Client: Which surface does this nanobody cover on its target, the UPF0434 protein B9Z32_09640 from Pseudomonadota?

The target: MDTKLLELLVCPVTKGPLDVQRDLQEIWSRSARLAYPIRNGIPILLENEARTLSDEELEQLKPRTPLV

The starting binder: DVQLVESGGGSVQAGGSLRLSCAASGKTDSLYYMGWFRQAPGKEREGVAAGSTRDGSTYYADSVKGRFTVSLDNAENTVYLQMNSLKPEDTALYYCAATSFYFLGGIIEELYLYWGQGTQVTVSS

Predicted starting complex, target first:
Amino acid sequence: MDTKLLELLVCPVTKGPLDVQRDLQEIWSRSARLAYPIRNGIPILLENEARTLSDEELEQLKPRTPLV
Amino acid sequence: DVQLVESGGGSVQAGGSLRLSCAASGKTDSLYYMGWFRQAPGKEREGVAAGSTRDGSTYYADSVKGRFTVSLDNAENTVYLQMNSLKPEDTALYYCAATSFYFLGGIIEELYLYWGQGTQVTVSS
């Protein structure tokens, strides 16, 4: 699936943005705390197919606080 | 792993009405949108209308707003298109389409994964 098209997708649970994790073949929703699988290049946006993100994984997605 | 079958096409005089139906089968519990696209001879395929299976939101092309109504029956995995006040420019092959992707707007053709064979609508003047 085209990378440009993946950017159009949003989380079906929260309507929040998604972050592609190519090495894991997953697409992550920080707002839902879910990692959806990508199978054969296609995101499977089903909650019952997703795994829960760990605290460490959520930290990867946090925006950095800029210095004053 | 989703199959779509359209019905209800035909010929009608301008100003008339038609109702299209599309039944989905297979792994339909993953679908987030069902909708309709059309292609007139010599033109690119265009989005017509779509509905969200999640919240019932509907989306329409400007050219059909006020004349066409999309509706979903989630219990029957069926999407309908009620077409009123038909015009000759509505003549096209109408495709049912569905997707398990979730996105804003509802009518982004490239994000629709499953497609029917199409049903012809012909509107004569």
């Amino acid at each position: 699936m085209d990378t440009k098209l993946l950017e159009l997708l949003v989380c079906p649970v929260t309507k929040g943005p998604l972050d592609v994790q190519r090495d894991l073949q997953e697409i992550w929703s920080r707002s839902a705390r879910l990692a959806y699988p990508i199978r054969n290049g296609i995101p499977i946006l089903l909650e019952n197919e997703a795994r829960t993100l760990s605290d460490e994984e959520l930290e990867q997605l946090k925006p950095r606080t800029p210095l004053v | 792993d989703v199959q779509l079958v359209e019905s209800g096409g035909g010929s009608v005089q301008a100003g008339g009405s038609l109702r299209l139906s599309c039944a989905a089968s297979g792994k339909t519990d993953s679908l987030y949108y069902m909708g309709w696209f059309r292609q007139a001879p010599g033109k690119e395929r265009e989005g017509v209308a779509a509905g969200s299976t999640r919240d019932g939101s509907t989306y329409y092309a400007d050219s059909v707003k006020g004349r066409f109504t999309v509706s979903l029956d989630n219990a029957e995995n069926t999407v309908y298109l009620q077409m009123n006040s038909l015009k000759p420019e509505d003549t096209a092959l109408y495709y049912c389409a569905a997707t398990s992707f979730y996105f804003l707007g509802g009518i982004i053709e490239e994000l629709y994964l499953y497609w029917g064979q199409g049903t012809q609508v012909t509107v004569s003047s």

Consultant: A largely hydrophobic patch: helical Leu5 and Leu8, with loop residues including Met1, Leu9, Val10, Pro12, Lys15, Ile42, Pro43, Leu45 and Leu46. Numbering is sequential along each chain, not by an antibody scheme. Every structure and outcome here is computed, not measured.

Client: Would changing the binder's aspartate 29 to valine and leucine 111 to proline compromise its hold?

Consultant: Yes, likely severely. Asp29 in CDR1 has no steady contact, but Leu111 in CDR3 rests against target Leu5, Leu8 and Leu9. The variant has no reliable placement, perhaps because proline disrupts that cluster.

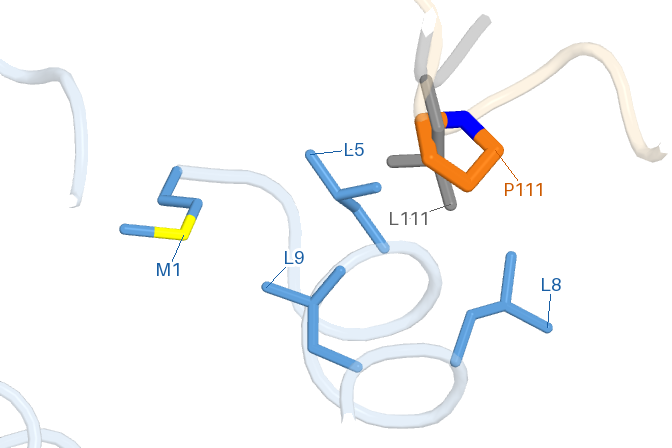
Leucine 111 to proline, with the old side chain gray, the new orange, and target Met1, Leu5, Leu8 and Leu9 blue. Throughout, dashed lines are the polar contacts of just the one model drawn; the discussion ignores those that don't recur across predictions.

Client: Rate phenylalanine 103 to histidine plus leucine 111 to proline as positive, negative or null for affinity.

Consultant: Strongly negative, most likely. Phe103 in CDR3 only brushes target Leu8, Leu9 and Val10. Again no convincing complex emerges, which casts suspicion on the shared proline.

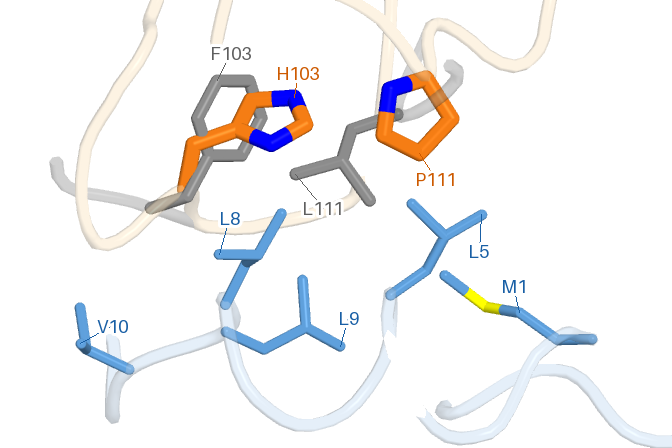
Leucine 111 to proline and phenylalanine 103 to histidine, overlaid on the earlier pose, near target Leu5, Leu8, Leu9 and Val10.

Client: With leucine 104 to valine and leucine 111 to valine, would the complex be more or less stable?

Consultant: Much less stable, by prediction. Leu104 in CDR3 only grazes target Leu8, so shortening the better-packed Leu111 may matter more, but the new contacts are too uncertain to read.

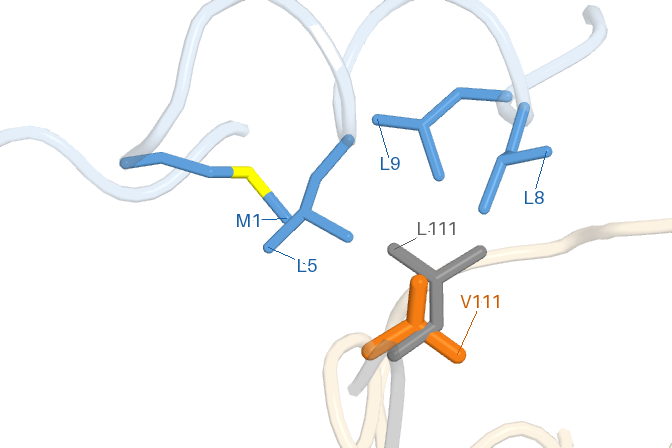
Leucine 111 to valine, beside target Met1, Leu5, Leu8 and Leu9.

Client: Does aspartate 29 to tyrosine with aspartate 55 to serine favour binding or disfavour it?

Consultant: It favours predicted binding, and this becomes the current lead. Tyr29 gains packing against target Leu46, while position 55 in CDR2 gives up its salt bridge to target Lys15. Either replacement could be responsible.

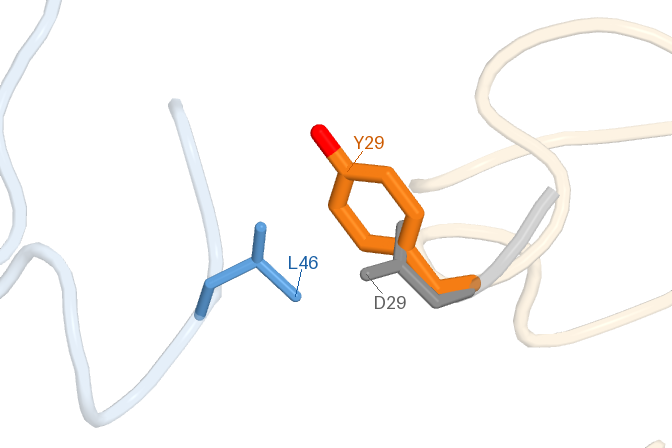
Aspartate 29 to tyrosine, beside target Leu46.

Client: Is serine 52 to asparagine tolerated without loss of affinity?

Consultant: Yes, and predicted affinity even improves, so it joins the current lead. Neither residue at this CDR2 position touches the target steadily, so contacts don't explain the gain.

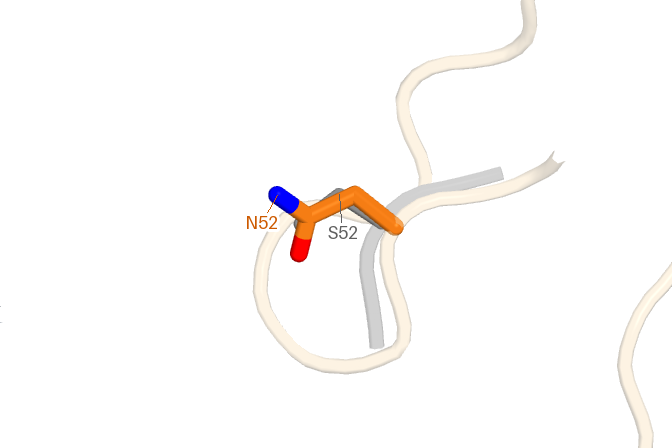
Serine 52 to asparagine, with no target residue near enough to draw.

Client: Would leucine 111 to tryptophan compromise the hold?

Consultant: Yes, probably badly. Packing on the target's three leucines gives way to an uncertain placement. Tryptophan is hydrophobic too, but its double ring is presumably too bulky there.

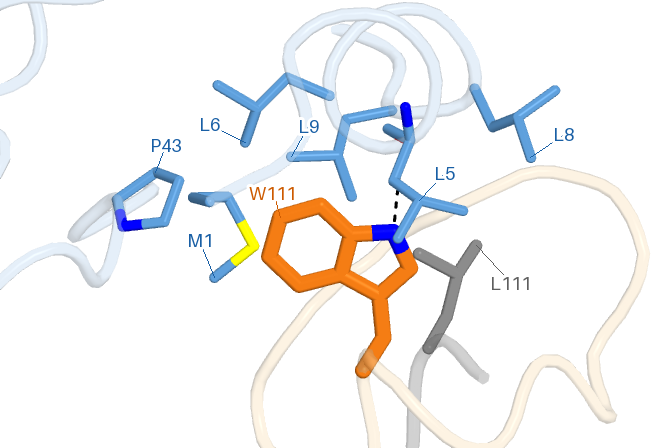
Leucine 111 to tryptophan, near target Leu5, Leu6, Leu8 and Leu9.

Client: How do you rate tyrosine 29 to aspartate plus phenylalanine 101 to leucine for affinity?

Consultant: Positive, most likely, and both enter the current lead. Restoring Asp29 forfeits its predecessor's contact with target Leu46. In CDR3, Leu101 keeps the ring's contacts with target Met1, Leu9 and Pro43, though not Ile42. A smaller, flexible side chain may settle better, but this step doesn't isolate that.

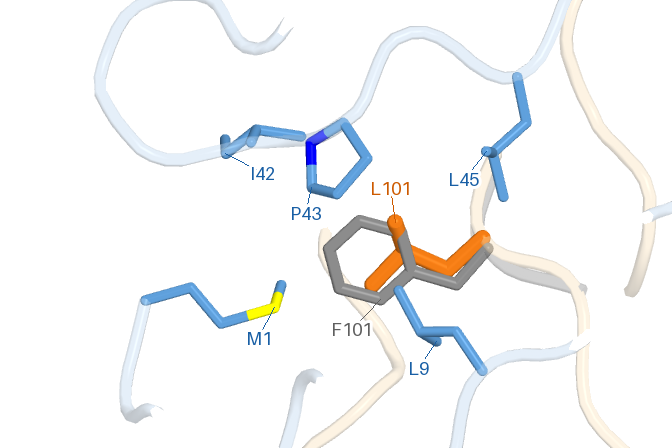
Phenylalanine 101 to leucine, among target Met1, Leu9, Ile42 and Pro43.

Client: Would phenylalanine 103 to leucine and leucine 111 to phenylalanine make the complex more or less stable?

Consultant: Far less stable, as modelled. Position 103 stays marginal, Phe111 meets the same three target leucines, and binder Tyr102 gains contact with target Lys15. That doesn't account for the drop; the ring at 111 may simply fit poorly.

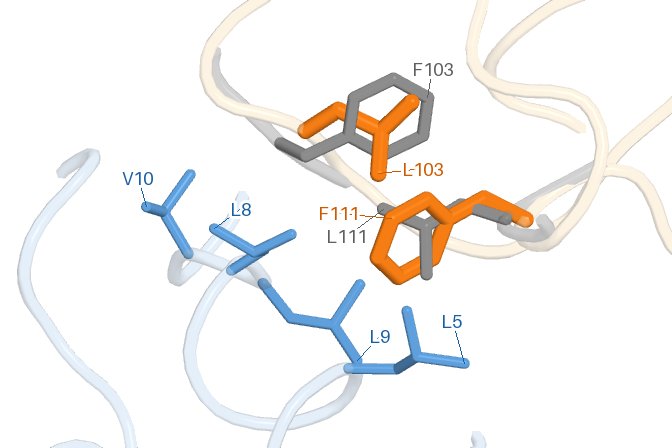
Leucine 111 to phenylalanine and phenylalanine 103 to leucine, near target Leu5, Leu8, Leu9 and Val10.

Client: Does tyrosine 32 to alanine with serine 100 to tyrosine favour binding or disfavour it?

Consultant: It is predicted to disfavour it heavily. Tyr32 in CDR1 lies against target Pro12 and Leu45 and hydrogen-bonds to the Leu45 backbone; alanine does neither. Position 100 goes from brushing target Leu45 to pressing on Ile44 and Leu46, and other CDR3 contacts shift, apparently without compensating.

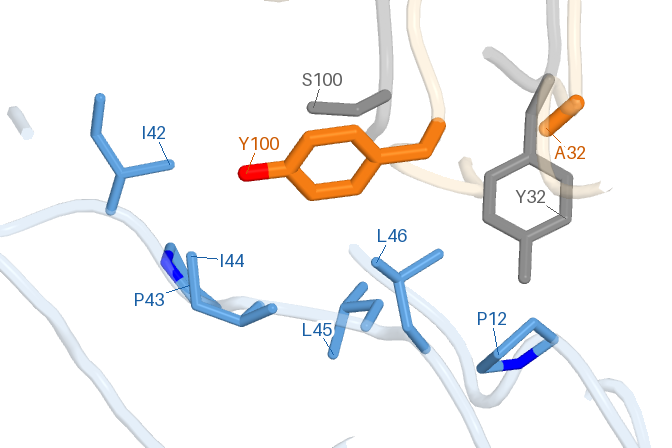
Serine 100 to tyrosine and tyrosine 32 to alanine, near target Pro12, Ile44, Leu45 and Leu46.

Client: Is tyrosine 32 to alanine with asparagine 52 to serine tolerated?

Consultant: No, much predicted affinity is lost. Tyr32's contacts vanish again, although binder Arg54 picks up a hydrogen bond to the target's Leu45 backbone. Position 52 still makes no steady contact, but undoing its earlier gain may contribute.

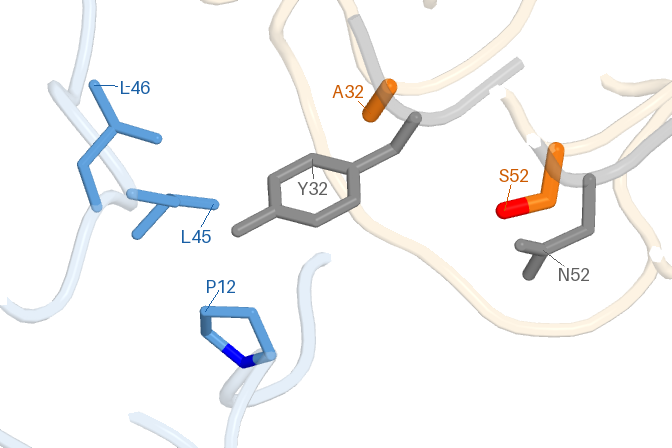
Tyrosine 32 to alanine and asparagine 52 to serine, with target Pro12, Leu45 and Leu46.

Client: Would leucine 104 to phenylalanine and isoleucine 108 to valine compromise the hold?

Consultant: Unlikely; it probably stays about the same, so the current lead stands. Phe104 keeps leucine's contact with target Val10 and adds Lys15, while the shorter Val108 nearly loses target Leu8. The effects may cancel.

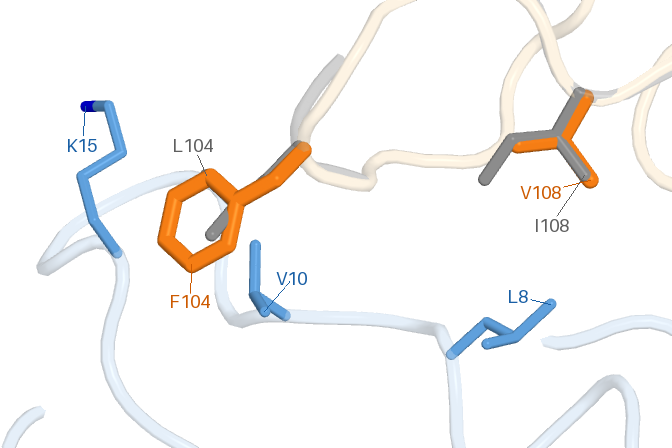
Leucine 104 to phenylalanine and isoleucine 108 to valine, near target Leu8, Val10 and Lys15.

Client: Rate serine 30 to glycine plus phenylalanine 103 to tyrosine for affinity.

Consultant: Null, most likely, and neither is kept. Before and after, position 30 only skims target Leu46, and 103 skims the area around target Leu8 and Val10, so little seems at stake.

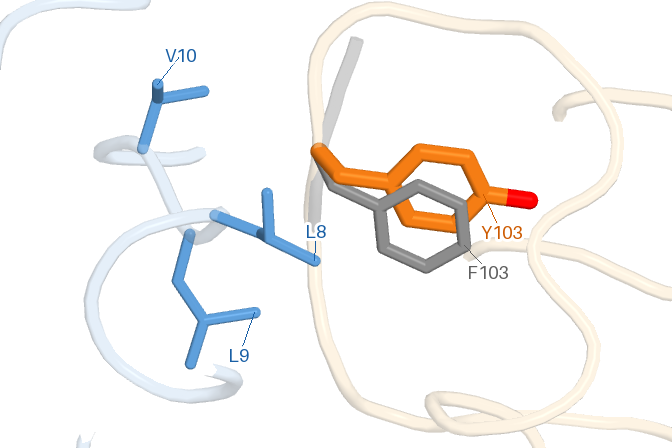
Phenylalanine 103 to tyrosine, beside target Leu8, Leu9 and Val10.

Client: If leucine 101 to tyrosine went in, would the complex be more or less stable?

Consultant: Much less stable, by prediction. Both residues touch target Met1, Leu9 and Pro43. Since phenylalanine also fits there, I suspect the cost of burying a hydroxyl, on top of the ring's bulk.

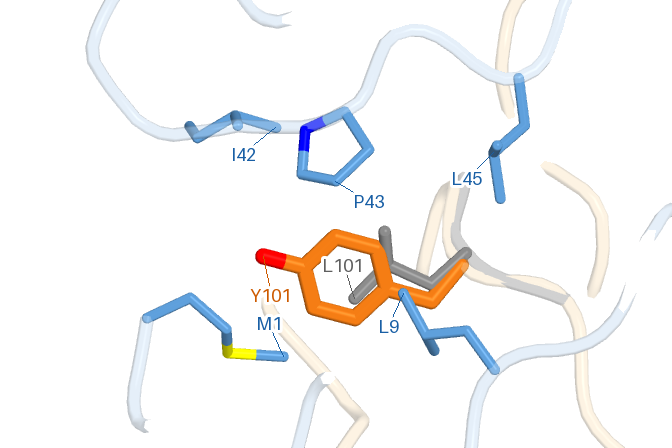
Leucine 101 to tyrosine, among target Met1, Leu9 and Pro43.

Client: Does leucine 111 to valine alone favour binding or disfavour it?

Consultant: It disfavours modelled binding. Valine retains target Leu5 and Leu8 but misses Leu9, and binder Glu110 loses target Leu5. It seems too short for this site.

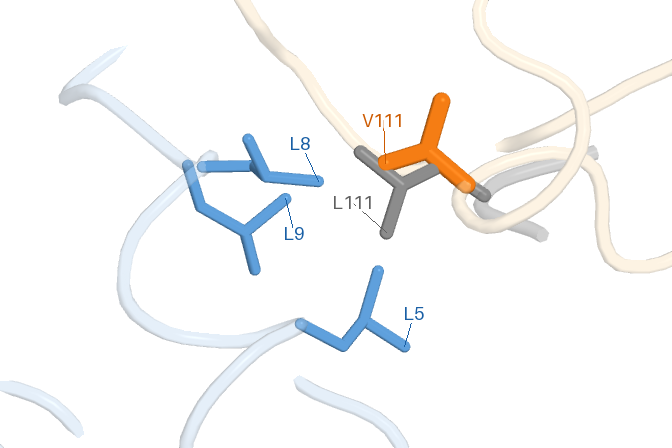
Leucine 111 to valine, beside target Leu5, Leu8 and Leu9.

Client: Is leucine 101 to glycine with isoleucine 108 to proline tolerated?

Consultant: No, expected affinity falls sharply, and no dependable binding mode remains. Glycine removes the side chain facing target Met1, Leu9 and Pro43, while proline may distort CDR3 beside target Leu8.

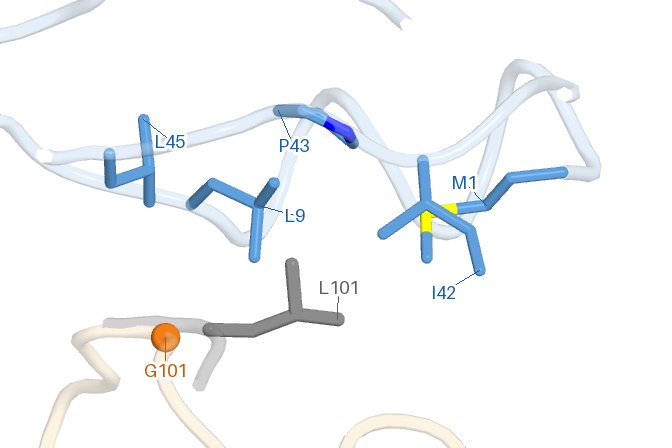
Leucine 101 to glycine, overlaid on the earlier pose, near target Met1, Leu9 and Pro43.

Client: Would tyrosine 32 to isoleucine and serine 100 to aspartate compromise the hold?

Consultant: Yes, likely greatly, leaving the binder's position unresolved. Isoleucine cannot supply tyrosine's side-chain hydrogen bond, and aspartate would put a charge near the target's hydrophobic Leu45. Either could hurt.

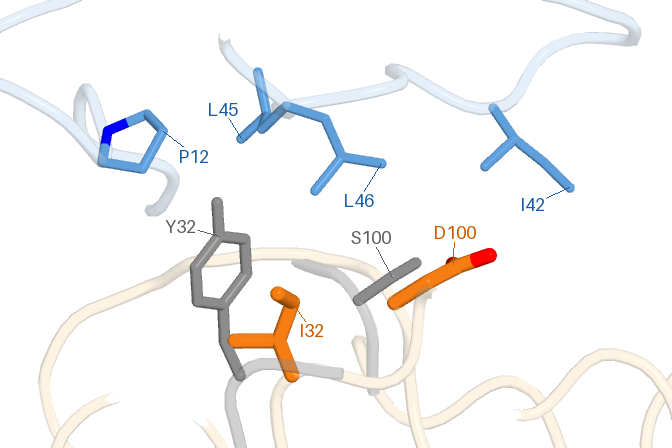
Tyrosine 32 to isoleucine and serine 100 to aspartate, near target Pro12, Ile42, Leu45 and Leu46.

Client: Rate leucine 101 to lysine plus isoleucine 108 to methionine for affinity.

Consultant: Very negative, most likely, with no trustworthy complex to inspect. Lysine would bring charge among target Met1, Leu9 and Pro43, and methionine may not reproduce isoleucine's fit against target Leu8.

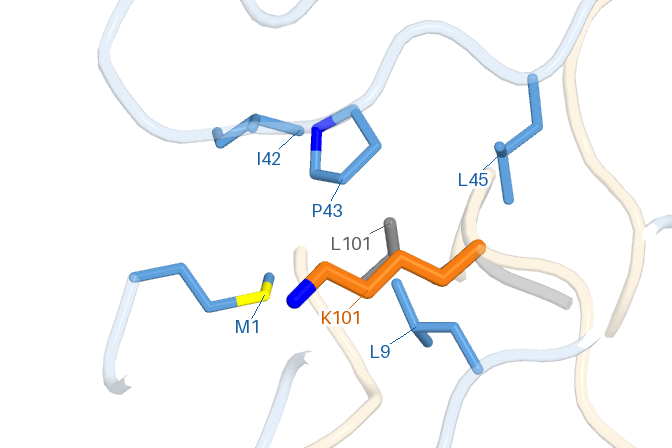
Leucine 101 to lysine, overlaid on the earlier pose, near target Met1, Leu9 and Pro43.

Client: With tyrosine 32 to alanine and leucine 101 to valine, is the complex more or less stable?

Consultant: Far less stable, as computed, and its geometry is uncertain. This step trims side chains facing both target Pro12 and Leu45 and the patch around target Leu9, probably leaving too little packing.

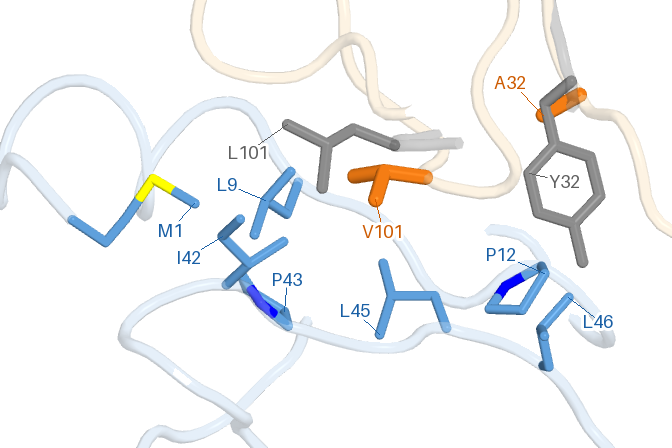
Leucine 101 to valine and tyrosine 32 to alanine, near target Leu9, Pro12, Pro43 and Leu45.

Client: Does tyrosine 32 to phenylalanine with tyrosine 102 to tryptophan favour binding or disfavour it?

Consultant: It strongly disfavours predicted binding. Phe32 keeps the packing but loses the hydrogen bond to target Leu45. Trp102 preserves the backbone hydrogen bond with target Val10 and packing on Val10 and Pro12, adding Lys15, while binder Leu104 loses Val10. The missing hydroxyl or the larger ring could be responsible.

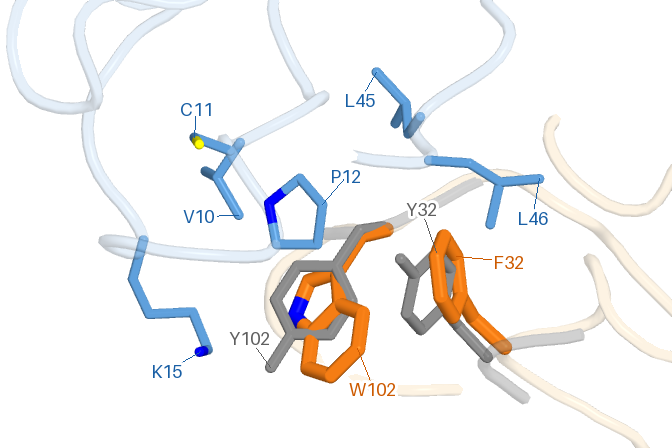
Tyrosine 102 to tryptophan and tyrosine 32 to phenylalanine, near target Val10, Pro12, Lys15 and Leu45.

Client: Which design comes out best?

Consultant: The current lead, carrying serine 52 to asparagine, aspartate 55 to serine and phenylalanine 101 to leucine. It is predicted to bind far better than the start.

Its sequence: DVQLVESGGGSVQAGGSLRLSCAASGKTDSLYYMGWFRQAPGKEREGVAAGNTRSGSTYYADSVKGRFTVSLDNAENTVYLQMNSLKPEDTALYYCAATSLYFLGGIIEELYLYWGQGTQVTVSS

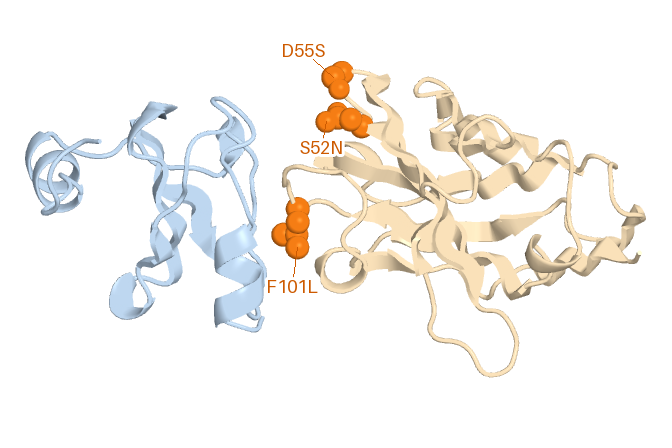
The final complex, with target pale blue, binder pale orange, and side chains differing from the start as orange spheres.

Client: So what does this target want from a binder?

Consultant: The predictions favour medium-sized aliphatic side chains on its hydrophobic patch: binder Leu101 against target Met1, Leu9 and Pro43, and binder Leu111 against target Leu5, Leu8 and Leu9, supported by binder Ile108. They also favour keeping the binder's Tyr32 and Tyr102, which combine packing with hydrogen bonds to the target backbone, though that evidence comes from paired replacements. Binder Asn52 helps for unclear reasons, while positions 30 and 103 seem more forgiving. Avoid rings or shorter side chains at 111, tyrosine at 101, and probably charge or truncation at 101 and loss of the Tyr32 hydroxyl.